# Designing a nanobody against ChaB

The target is the cation transport regulator ChaB: MNVPYQIPGRAPDEDRSQNVSSYWRERFTEEPYYTEGDRYEDYESAYLVGHEARIRENARAYDQVEAELHRDWEAKRGTDGLSWSKARHAVKRAWENAADFVSGDSKPKP

The starting nanobody, numbered sequentially rather than by an antibody scheme: EVQLVESGGGLVQPGGSLRLSCAASGRTDSTYYGGWYRQAPGKGRELVAGIRVTDGSTGYADSVKGRFTISRDNAKNTLYLQMNSLRPEDTAVYYCAFLNLLKDGGDFSLSLYWGQGTLVTVSS

The two are predicted to dock like this:
């Protein structure tokens, strides 16, 4: 007896891509954590962390993963990297703005 | 780009085991993360298990912890999901996904590639 549920089809164009640098390079100076004189390159790693984490974390909320991101950040930042107290805001904003590649929603959430 | 081919799905009784494979070809040197996702009828697609390529760290959905194990064979660019103690609620189409980090002239992009899916049915 056939199972009654449908198997989702997948076309080759369901793969997703997001140019994280081009999005934030144009927008980072409008963010409330921005300090005059900051360079985009100061924030780039934080934006990558937030986008990557949101894309792979389909179900967990930001608050459930923030401590992991904090530890990873402190382990990886160099002497020139942003402190977590500043980087965390960019990470969270990137998380909130990442496309939802898993459910197919490509719009950033408000 | 990247092409992913899943295999290993099938019909199995409750309590049984299956091993899913996901063979990746194409540009695999940029892979940052690999994951298994599933979609049951009438439900959204959910993360089952993931592995970070750079350090091998793994994560699991609560519903599968202790029963499923994700692993990766770097030499073969293949992602595995060992599924033990299967339950009827594990019935779903299982998809593998690879997240690549691509850098071009100081810009970076994240790209997620999907396989076509393999059906797992857990039923008496």
């Amino acid at each position: 007896m056939n199972v009654p549920y449908q198997i989702p089809g997948r076309a080759p164009d369901e793969d997703r891509s997001q140019n994280v640098s081009s999005y934030w390079r144009e927008r980072f100076t409008e963010e409330p954590y921005y300090t005059e004189g900051d360079r985009y390159e100061d924030y780039e790693s934080a934006y990558l962390v937030g986008h990557e984490a949101r894309i792979r974390e389909n179900a967990r909320a930001y608050d459930q993963v923030e401590a992991e991101l904090h530890r990873d950040w402190e382990a990886k930042r160099g002497t020139d990297g942003l402190s977590w107290s500043k980087a965390r805001h960019a990470v969270k904003r990137a998380w909130e703005n990442a496309a939802d590649f898993v459910s197919g929603d490509s719009k950033p959430k408000p | 780009e990247v092409q992913l081919v899943e295999s290993g799905g099938g019909l199995v009784q409750p309590g049984g085991s299956l091993r899913l494979s996901c063979a990746a070809s194409g540009r695999t040197d940029s892979t940052y993360y690999g994951g298994w996702y599933r979609q049951a009828p009438g439900k959204g697609r959910e993360l089952v298990a993931g592995i970070r390529v750079t350090d091998g760290s793994t994560g699991y959905a609560d519903s599968v912890k202790g029963r499923f194990t994700i692993s990766r064979d770097n030499a073969k660019n293949t992602l595995y999901l060992q599924m033990n103690s299967l339950r009827p609620e594990d019935t779903a189409v299982y998809y593998c996904a690879f997240l690549n980090l691509l850098k071009d002239g100081g810009d970076f992009s994240l790209s997620l590639y999907w396989g076509q899916g393999t059906l797992v049915t857990v039923s008496s």

Every structure and outcome here is a computed prediction, not a measurement.

## Candidate 1

Do tyrosine in place of the binder's Phe108 and Ser109, and asparagine in place of Ser111, tend to improve or spoil binding?

They improve predicted binding, making this the current lead. These CDR3 positions run alongside the target's Arg16–Asn19 strand and the helix after it. Ser109 only grazes that stretch, whereas Tyr109 packs against and hydrogen-bonds to target Asn19. Tyr108 keeps the backbone bonds to target Val20 and Ser21, and Asn111 keeps the bond to Ser17. Tyr109's longer reach plausibly helps, but the mutations arrive together and the pose shifts.

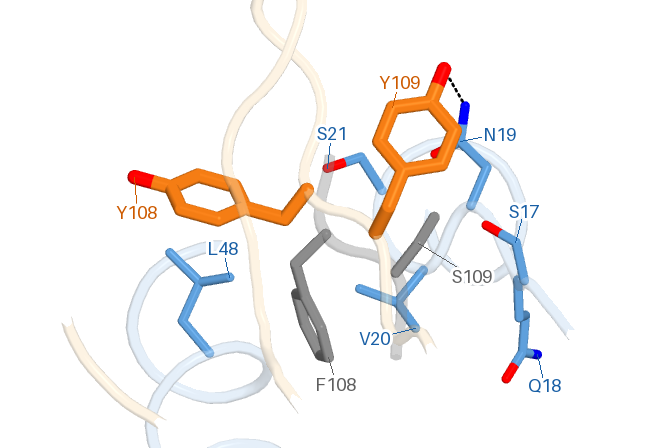
Tyrosines at 108 and 109 near target Asn19, Ser21 and Leu48, with old side chains gray, new ones orange and the target blue. Here and below, any dashes link polar atoms that lie close in one sampled model; the text goes by what most predictions agree on, which may be fewer bonds.

## Candidate 2

Is binding lost with tryptophan in place of Tyr33, valine in place of Asp55 and proline in place of Leu102?

No, predicted binding is preserved, and the lead stays. In CDR1, Trp33 trades tyrosine's hydrogen bond to target Asn58 for packing on Ile55, so that bond seems dispensable. Binder positions 55 (CDR2) and 102 (CDR3) have no steady contact before or after.

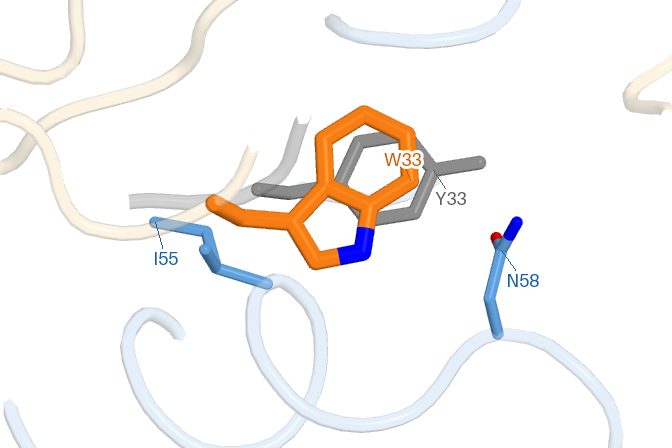
Tryptophan at 33 with target Ile55 and Asn58.

## Candidate 3

With glycine in place of Leu99, arginine in place of Leu101 and tryptophan in place of Tyr113, is the complex more or less stable?

Far less stable, by prediction. In the lead's CDR3, Leu99 touches target Ile55, Phe101 and Val102, Leu101 meets His51 and Glu52, and Tyr113 rests on Asp15. No reliable pose emerges, but removing one leucine side chain and replacing the other with a charged one probably undermines the hydrophobic packing.

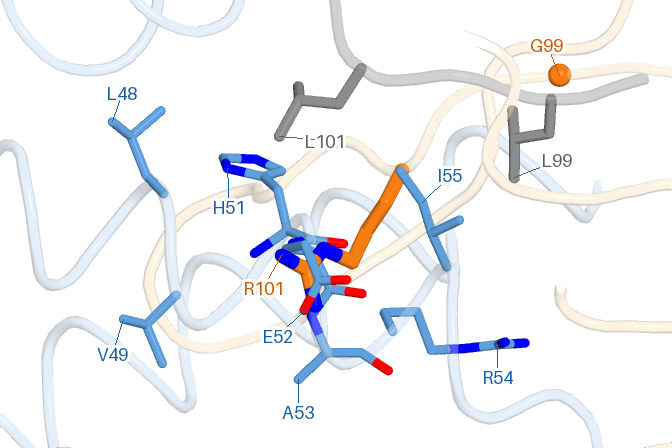
Arginine at 101 and glycine at 99, overlaid near target His51, Glu52 and Ile55.

## Candidate 4

What are phenylalanine in place of Tyr33 and Tyr109, and serine in place of Asp107, likely to do to binding?

Diminish it, the prediction says. Without their hydroxyls, the rings lose their hydrogen bonds to target Asn58 and Asn19, although Phe109 still packs on Asn19. In CDR3, Ser107 gives up aspartate's bond to Asn19 and its salt bridge with target Arg25. These losses cannot be weighed separately.

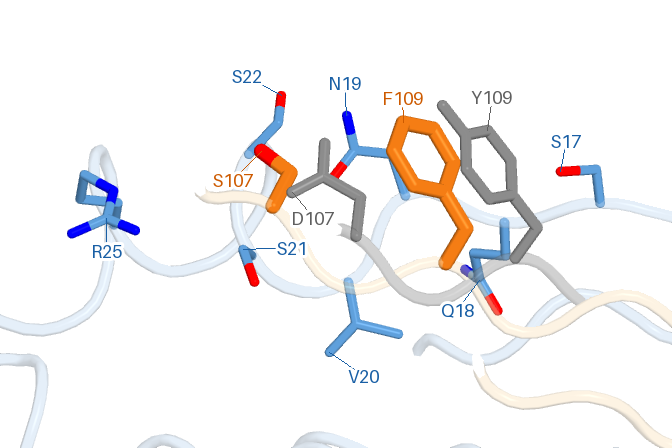
Phenylalanine at 109 and serine at 107 with target Asn19, Ser21 and Arg25.

## Candidate 5

Would skipping arginine in place of Tyr108, proline in place of Tyr109 and glycine in place of Asn111 mean missing a better binder?

No, predicted binding falls sharply, with no dependable pose. The original residues engage target Ser17, Asn19, Val20, Ser21 and Leu48. Proline restricts the backbone and glycine loosens it, so either could disturb CDR3's pairing with the target strand.

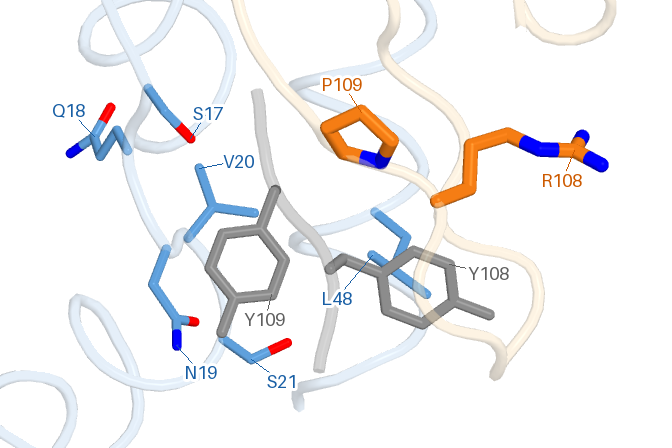
Arginine at 108 and proline at 109, overlaid near target Asn19, Val20 and Leu48.

## Candidate 6

Tighter, looser or the same with tryptophan in place of Tyr32 and glutamate in place of Asp55 and Asp107?

The same, as modelled, so the lead stays. Glu107 reproduces aspartate's contacts with target Asn19, Ser21 and Arg25, suggesting that either acid fits. In CDR1, position 32 loses only a faint touch on target Ile55, and binder position 55 remains unengaged.

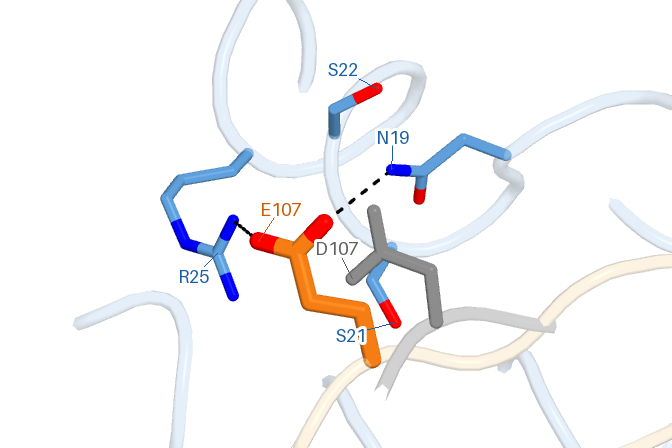
Glutamate at 107 with target Asn19, Ser21 and Arg25.

## Candidate 7

Do tryptophan in place of Tyr33, alanine in place of Gly34 and asparagine in place of Tyr109 help or harm binding?

They greatly harm predicted binding. Trp33 again moves from target Asn58 to Ile55, CDR1's Ala34 makes no steady contact, and Asn109 still bonds to and packs on target Asn19. The pose shifts, but these contacts do not explain so large a drop.

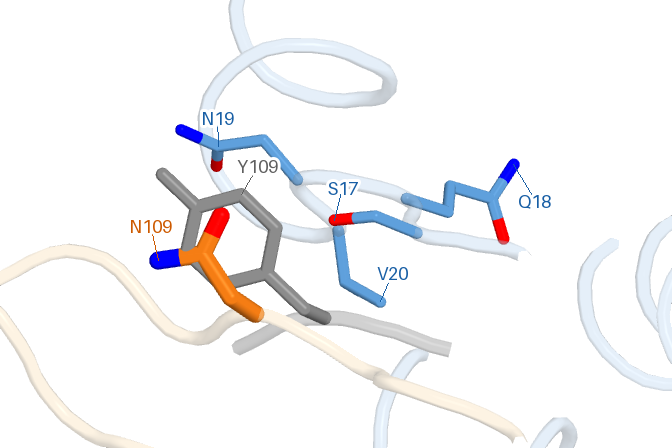
Asparagine at 109 beside target Ser17 to Val20.

## Candidate 8

Is binding lost with arginine in place of Tyr108, alanine in place of Leu110 and phenylalanine in place of Tyr113?

Yes, predicted binding declines. Arg108 retains packing on target Leu48 but loses a backbone bond to Ser21, while Phe113 stays on Asp15. Ala110, in CDR3, keeps its backbone bond to target Gln18 and touches His51 and Phe101, but no longer reaches Ile55 or Ala98. Alanine probably underfills this largely hydrophobic patch.

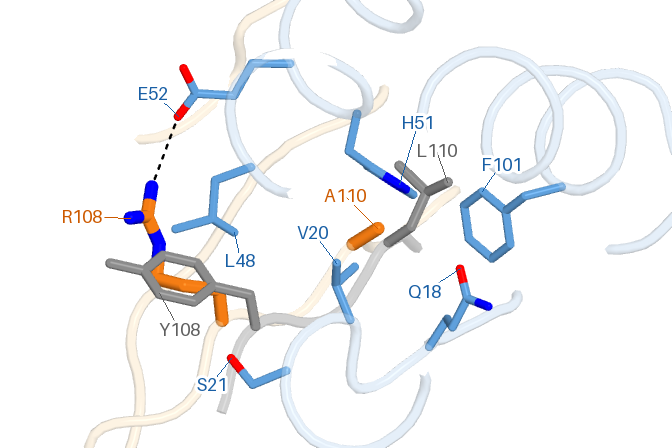
Alanine at 110 and arginine at 108 with target Gln18, Leu48, His51 and Phe101.

## Candidate 9

Would histidine in place of Tyr33, asparagine in place of Asp55 and aspartate in place of Tyr109 make the complex more or less stable?

Much less stable in the model, which finds no convincing pose. The tyrosines had engaged target Asn58 and Asn19, while Asp55 was free. Since positions 33 and 55 tolerate change in candidate 2, suspicion falls on exchanging the ring at 109 for a short acid.

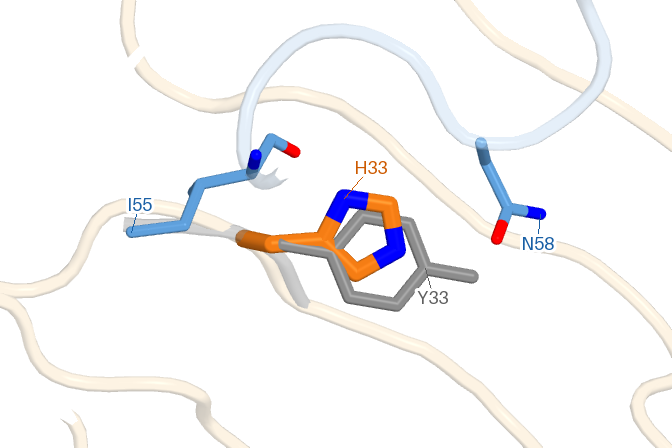
Histidine at 33, overlaid near target Ile55 and Asn58.

## Candidate 10

What is the likely effect of tryptophan in place of Tyr33, alanine in place of Gly34 and valine in place of Asp104?

Weaker predicted binding. Trp33 leaves target Asn58 for Arg56, while Ala34 and CDR3's Val104 make no steady contact. As the pose shifts, binder Leu99 loses target Val102, but no single cause stands out. Candidate 7 shares the CDR1 mutations and fares worse, hinting that Tyr109 matters.

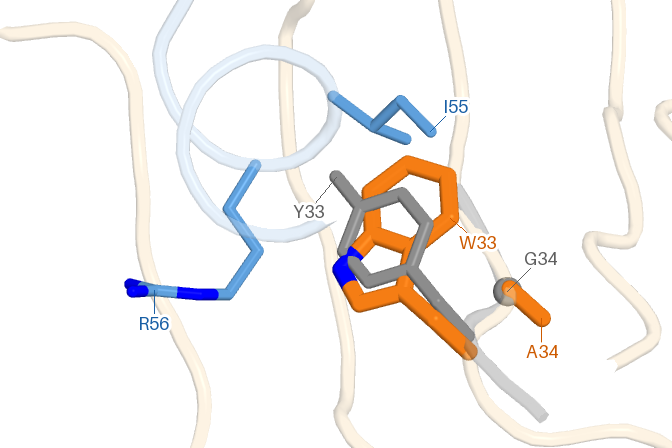
Tryptophan at 33 and alanine at 34, overlaid with the lead near target Ile55 and Arg56.

## Candidate 11

Would passing over asparagine in place of Arg52 and lysine in place of Tyr108 and Leu110 forfeit a better binder?

No, predicted binding is far weaker, and no trustworthy pose appears. Removing CDR2's Arg52 should relieve repulsion from target Arg56. However, the lysines bring charge to positions that pack on target Leu48, Ile55 and Phe101, probably a greater cost.

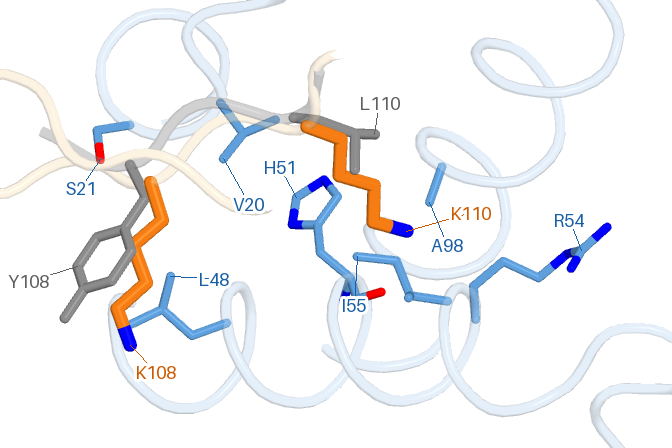
Lysines at 108 and 110, overlaid near target Leu48, His51 and Ile55.

## Candidate 12

What is the verdict on lysine in place of Arg52, serine in place of Asp107 and glutamate in place of Tyr108: tighter, looser or the same?

Much looser, by computation, and in a different pose. Lys52 still faces the like charge of target Arg56, and Ser107 loses the Arg25 salt bridge. Glu108 abandons target Val20, Ser21 and Leu48 for a backbone bond to Glu44. An acid seems ill suited to a site flanked by leucine and glutamate.

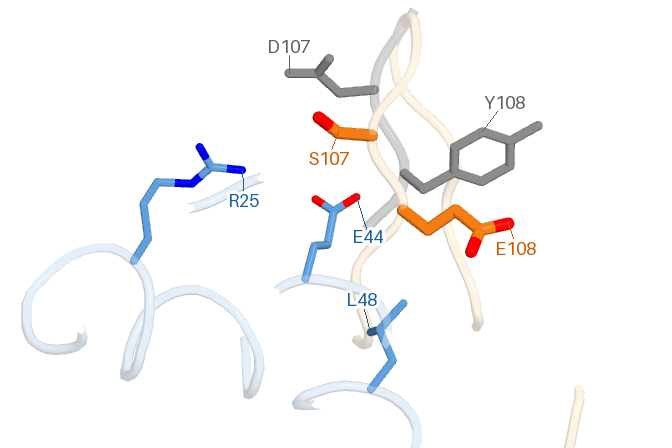
Glutamate at 108 and serine at 107, overlaid with the lead near target Arg25, Glu44 and Leu48.

## Candidate 13

Do methionine in place of Leu99, isoleucine in place of Leu101 and asparagine in place of Leu110 improve or spoil binding?

They badly spoil predicted binding. Met99 keeps only target Val102, and Ile101 moves from target His51 and Glu52 to Ile55. Asn110 retains the backbone bond to target Gln18 but loses Ile55 and Ala98. As with alanine and lysine there, the likely lesson is that position 110 needs nonpolar bulk.

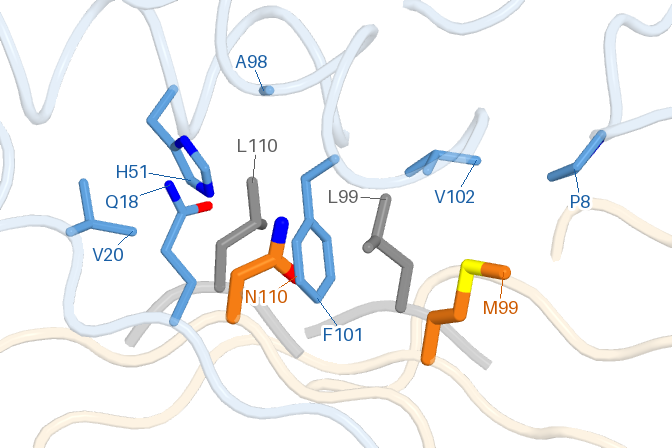
Asparagine at 110 and methionine at 99 with target Gln18, His51, Phe101 and Val102.

## Candidate 14

Is binding lost with tryptophan in place of Tyr33 and serine in place of Asp107 and Tyr109?

Yes, predicted binding drops steeply. Trp33 exchanges target Asn58 for Arg56, and both serines merely brush the target. Neither holds target Asn19, and the Arg25 salt bridge disappears, which may leave this part of CDR3 poorly anchored.

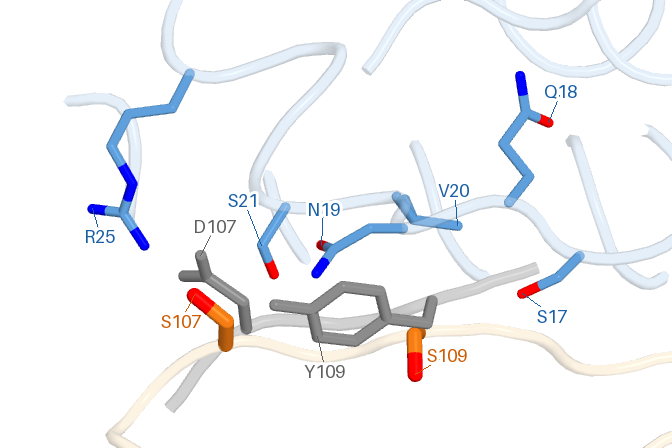
Serines at 107 and 109 with target Asn19, Ser21 and Arg25.

## Candidate 15

Is the complex more or less stable with tryptophan in place of Tyr33, serine in place of Asp107 and asparagine in place of Tyr109?

Far less stable, as predicted, with no credible pose. The replaced residues had held target Asn58, Arg25 and Asn19. Asparagine can hydrogen-bond, yet does not rescue the previous candidate, suggesting that position 109 benefits from a ring too.

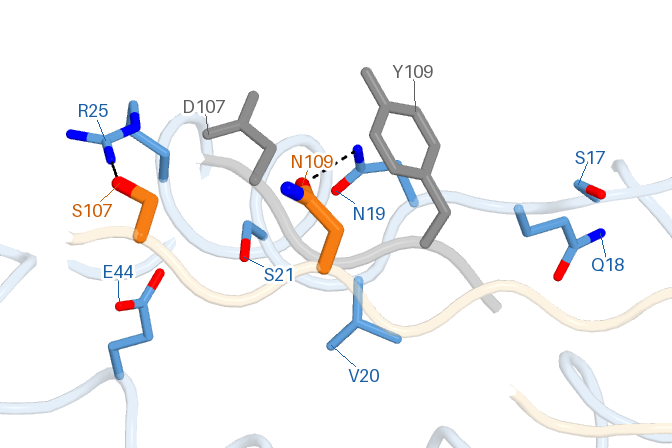
Asparagine at 109 and serine at 107 with target Asn19, Ser21 and Arg25.

## Candidate 16

What are threonine in place of Tyr32, aspartate in place of Thr54 and serine in place of Asp107 likely to do to binding?

Enhance it, according to the prediction, and this becomes the current lead. Thr32 swaps a glancing contact with target Ile55 for a hydrogen bond to Glu52. In CDR2, previously unengaged position 54 forms a salt bridge with target Lys76. These gains apparently outweigh Ser107's lost bonds to Asn19 and Arg25, so that serine alone cannot explain the earlier declines.

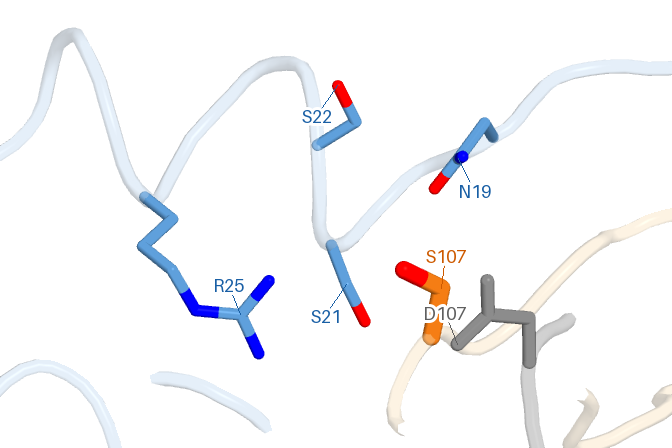
Serine at 107 with target Asn19, Ser21, Ser22 and Arg25.

## Candidate 17

Would leaving out alanine in place of Gly34 and valine in place of Asp55 and Asp104 mean missing a better binder?

Yes, predicted binding improves, and the current lead takes on these mutations. Ala34 and Val104 make no steady contact, Val55 only skims target Asp72, and framework Tyr37 gains a bond to the backbone of target Arg56. Removing an acid near Asp72 may ease repulsion, but the contacts explain little. Ala34 and Val104 also appear in the weaker candidate 10, so context seems to matter.

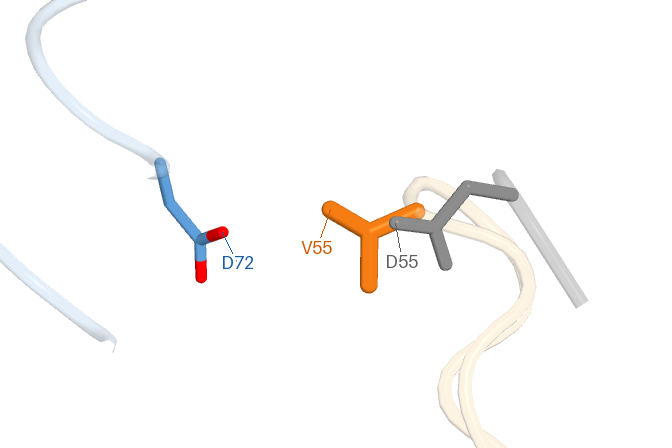
Valine at 55 with target Asp72.

## Candidate 18

Tighter, looser or the same with phenylalanine in place of Leu99, glutamine in place of Asn111 and isoleucine in place of Leu112?

Far looser, as modelled. Phe99 adds target Arg56 to its packing on Glu52 and Ile55, and Gln111 keeps the bond to Ser17. In CDR3, however, Ile112 loses leucine's backbone bond to target Arg16 and its packing on Phe101, while framework Trp114 loses Glu14 and Asp15. Branching next to the backbone may unsettle this end of the strand pairing.

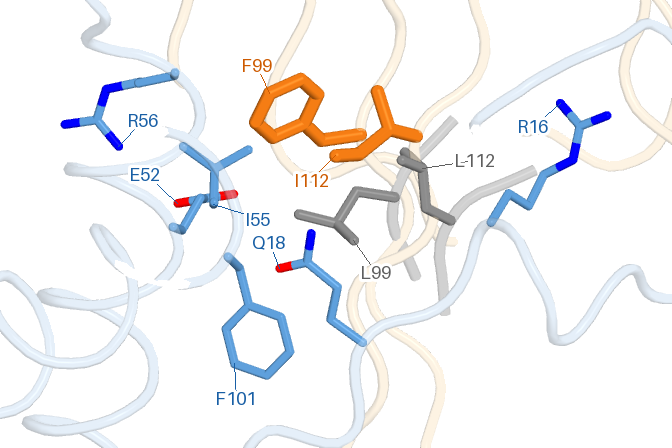
Isoleucine at 112 and phenylalanine at 99 with target Arg16, Ile55, Arg56 and Phe101.

## What ChaB wants from a binder

Candidate 17 is the best overall, with a confidently modelled interface and far better predicted binding than the start. It combines the mutations of candidates 1, 16 and 17: EVQLVESGGGLVQPGGSLRLSCAASGRTDSTTYAGWYRQAPGKGRELVAGIRVDVGSTGYADSVKGRFTISRDNAKNTLYLQMNSLRPEDTAVYYCAFLNLLKVGGSYYLNLYWGQGTLVTVSS

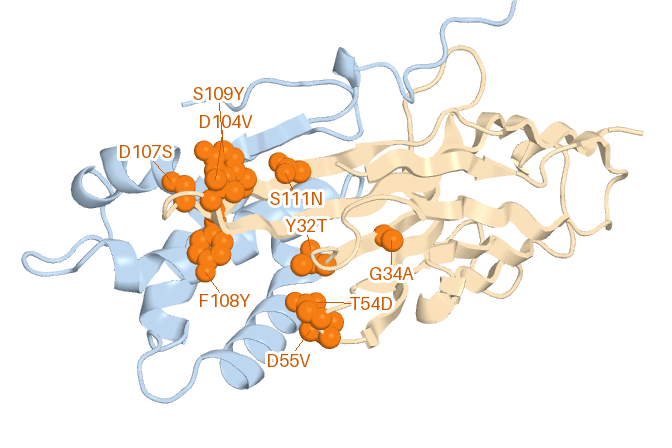
The final complex, with the target pale blue, the binder pale orange and mutated side chains as orange spheres.

The predictions favor a CDR3 whose backbone pairs with target Arg16, Gln18 and Val20 through binder positions 112, 110 and 108. They favor an aromatic residue at 108 against target Leu48, tyrosine at 109 on Asn19, and a hydrogen-bonding side chain at 111 for Ser17. Leucines at 99, 101, 110 and 112 cover the target's hydrophobic surface around Leu48, Ile55 and Phe101, supported by framework Tyr37 and Trp114 on Val102. At the edge, an acid at binder position 54 suits target Lys76, while the acid at 107 is expendable.

They disfavor charge at 108 or 110, small or polar replacements for the leucines, loss of Tyr109 and, more tentatively, isoleucine at 112. Because every candidate combines mutations, each preference remains an inference.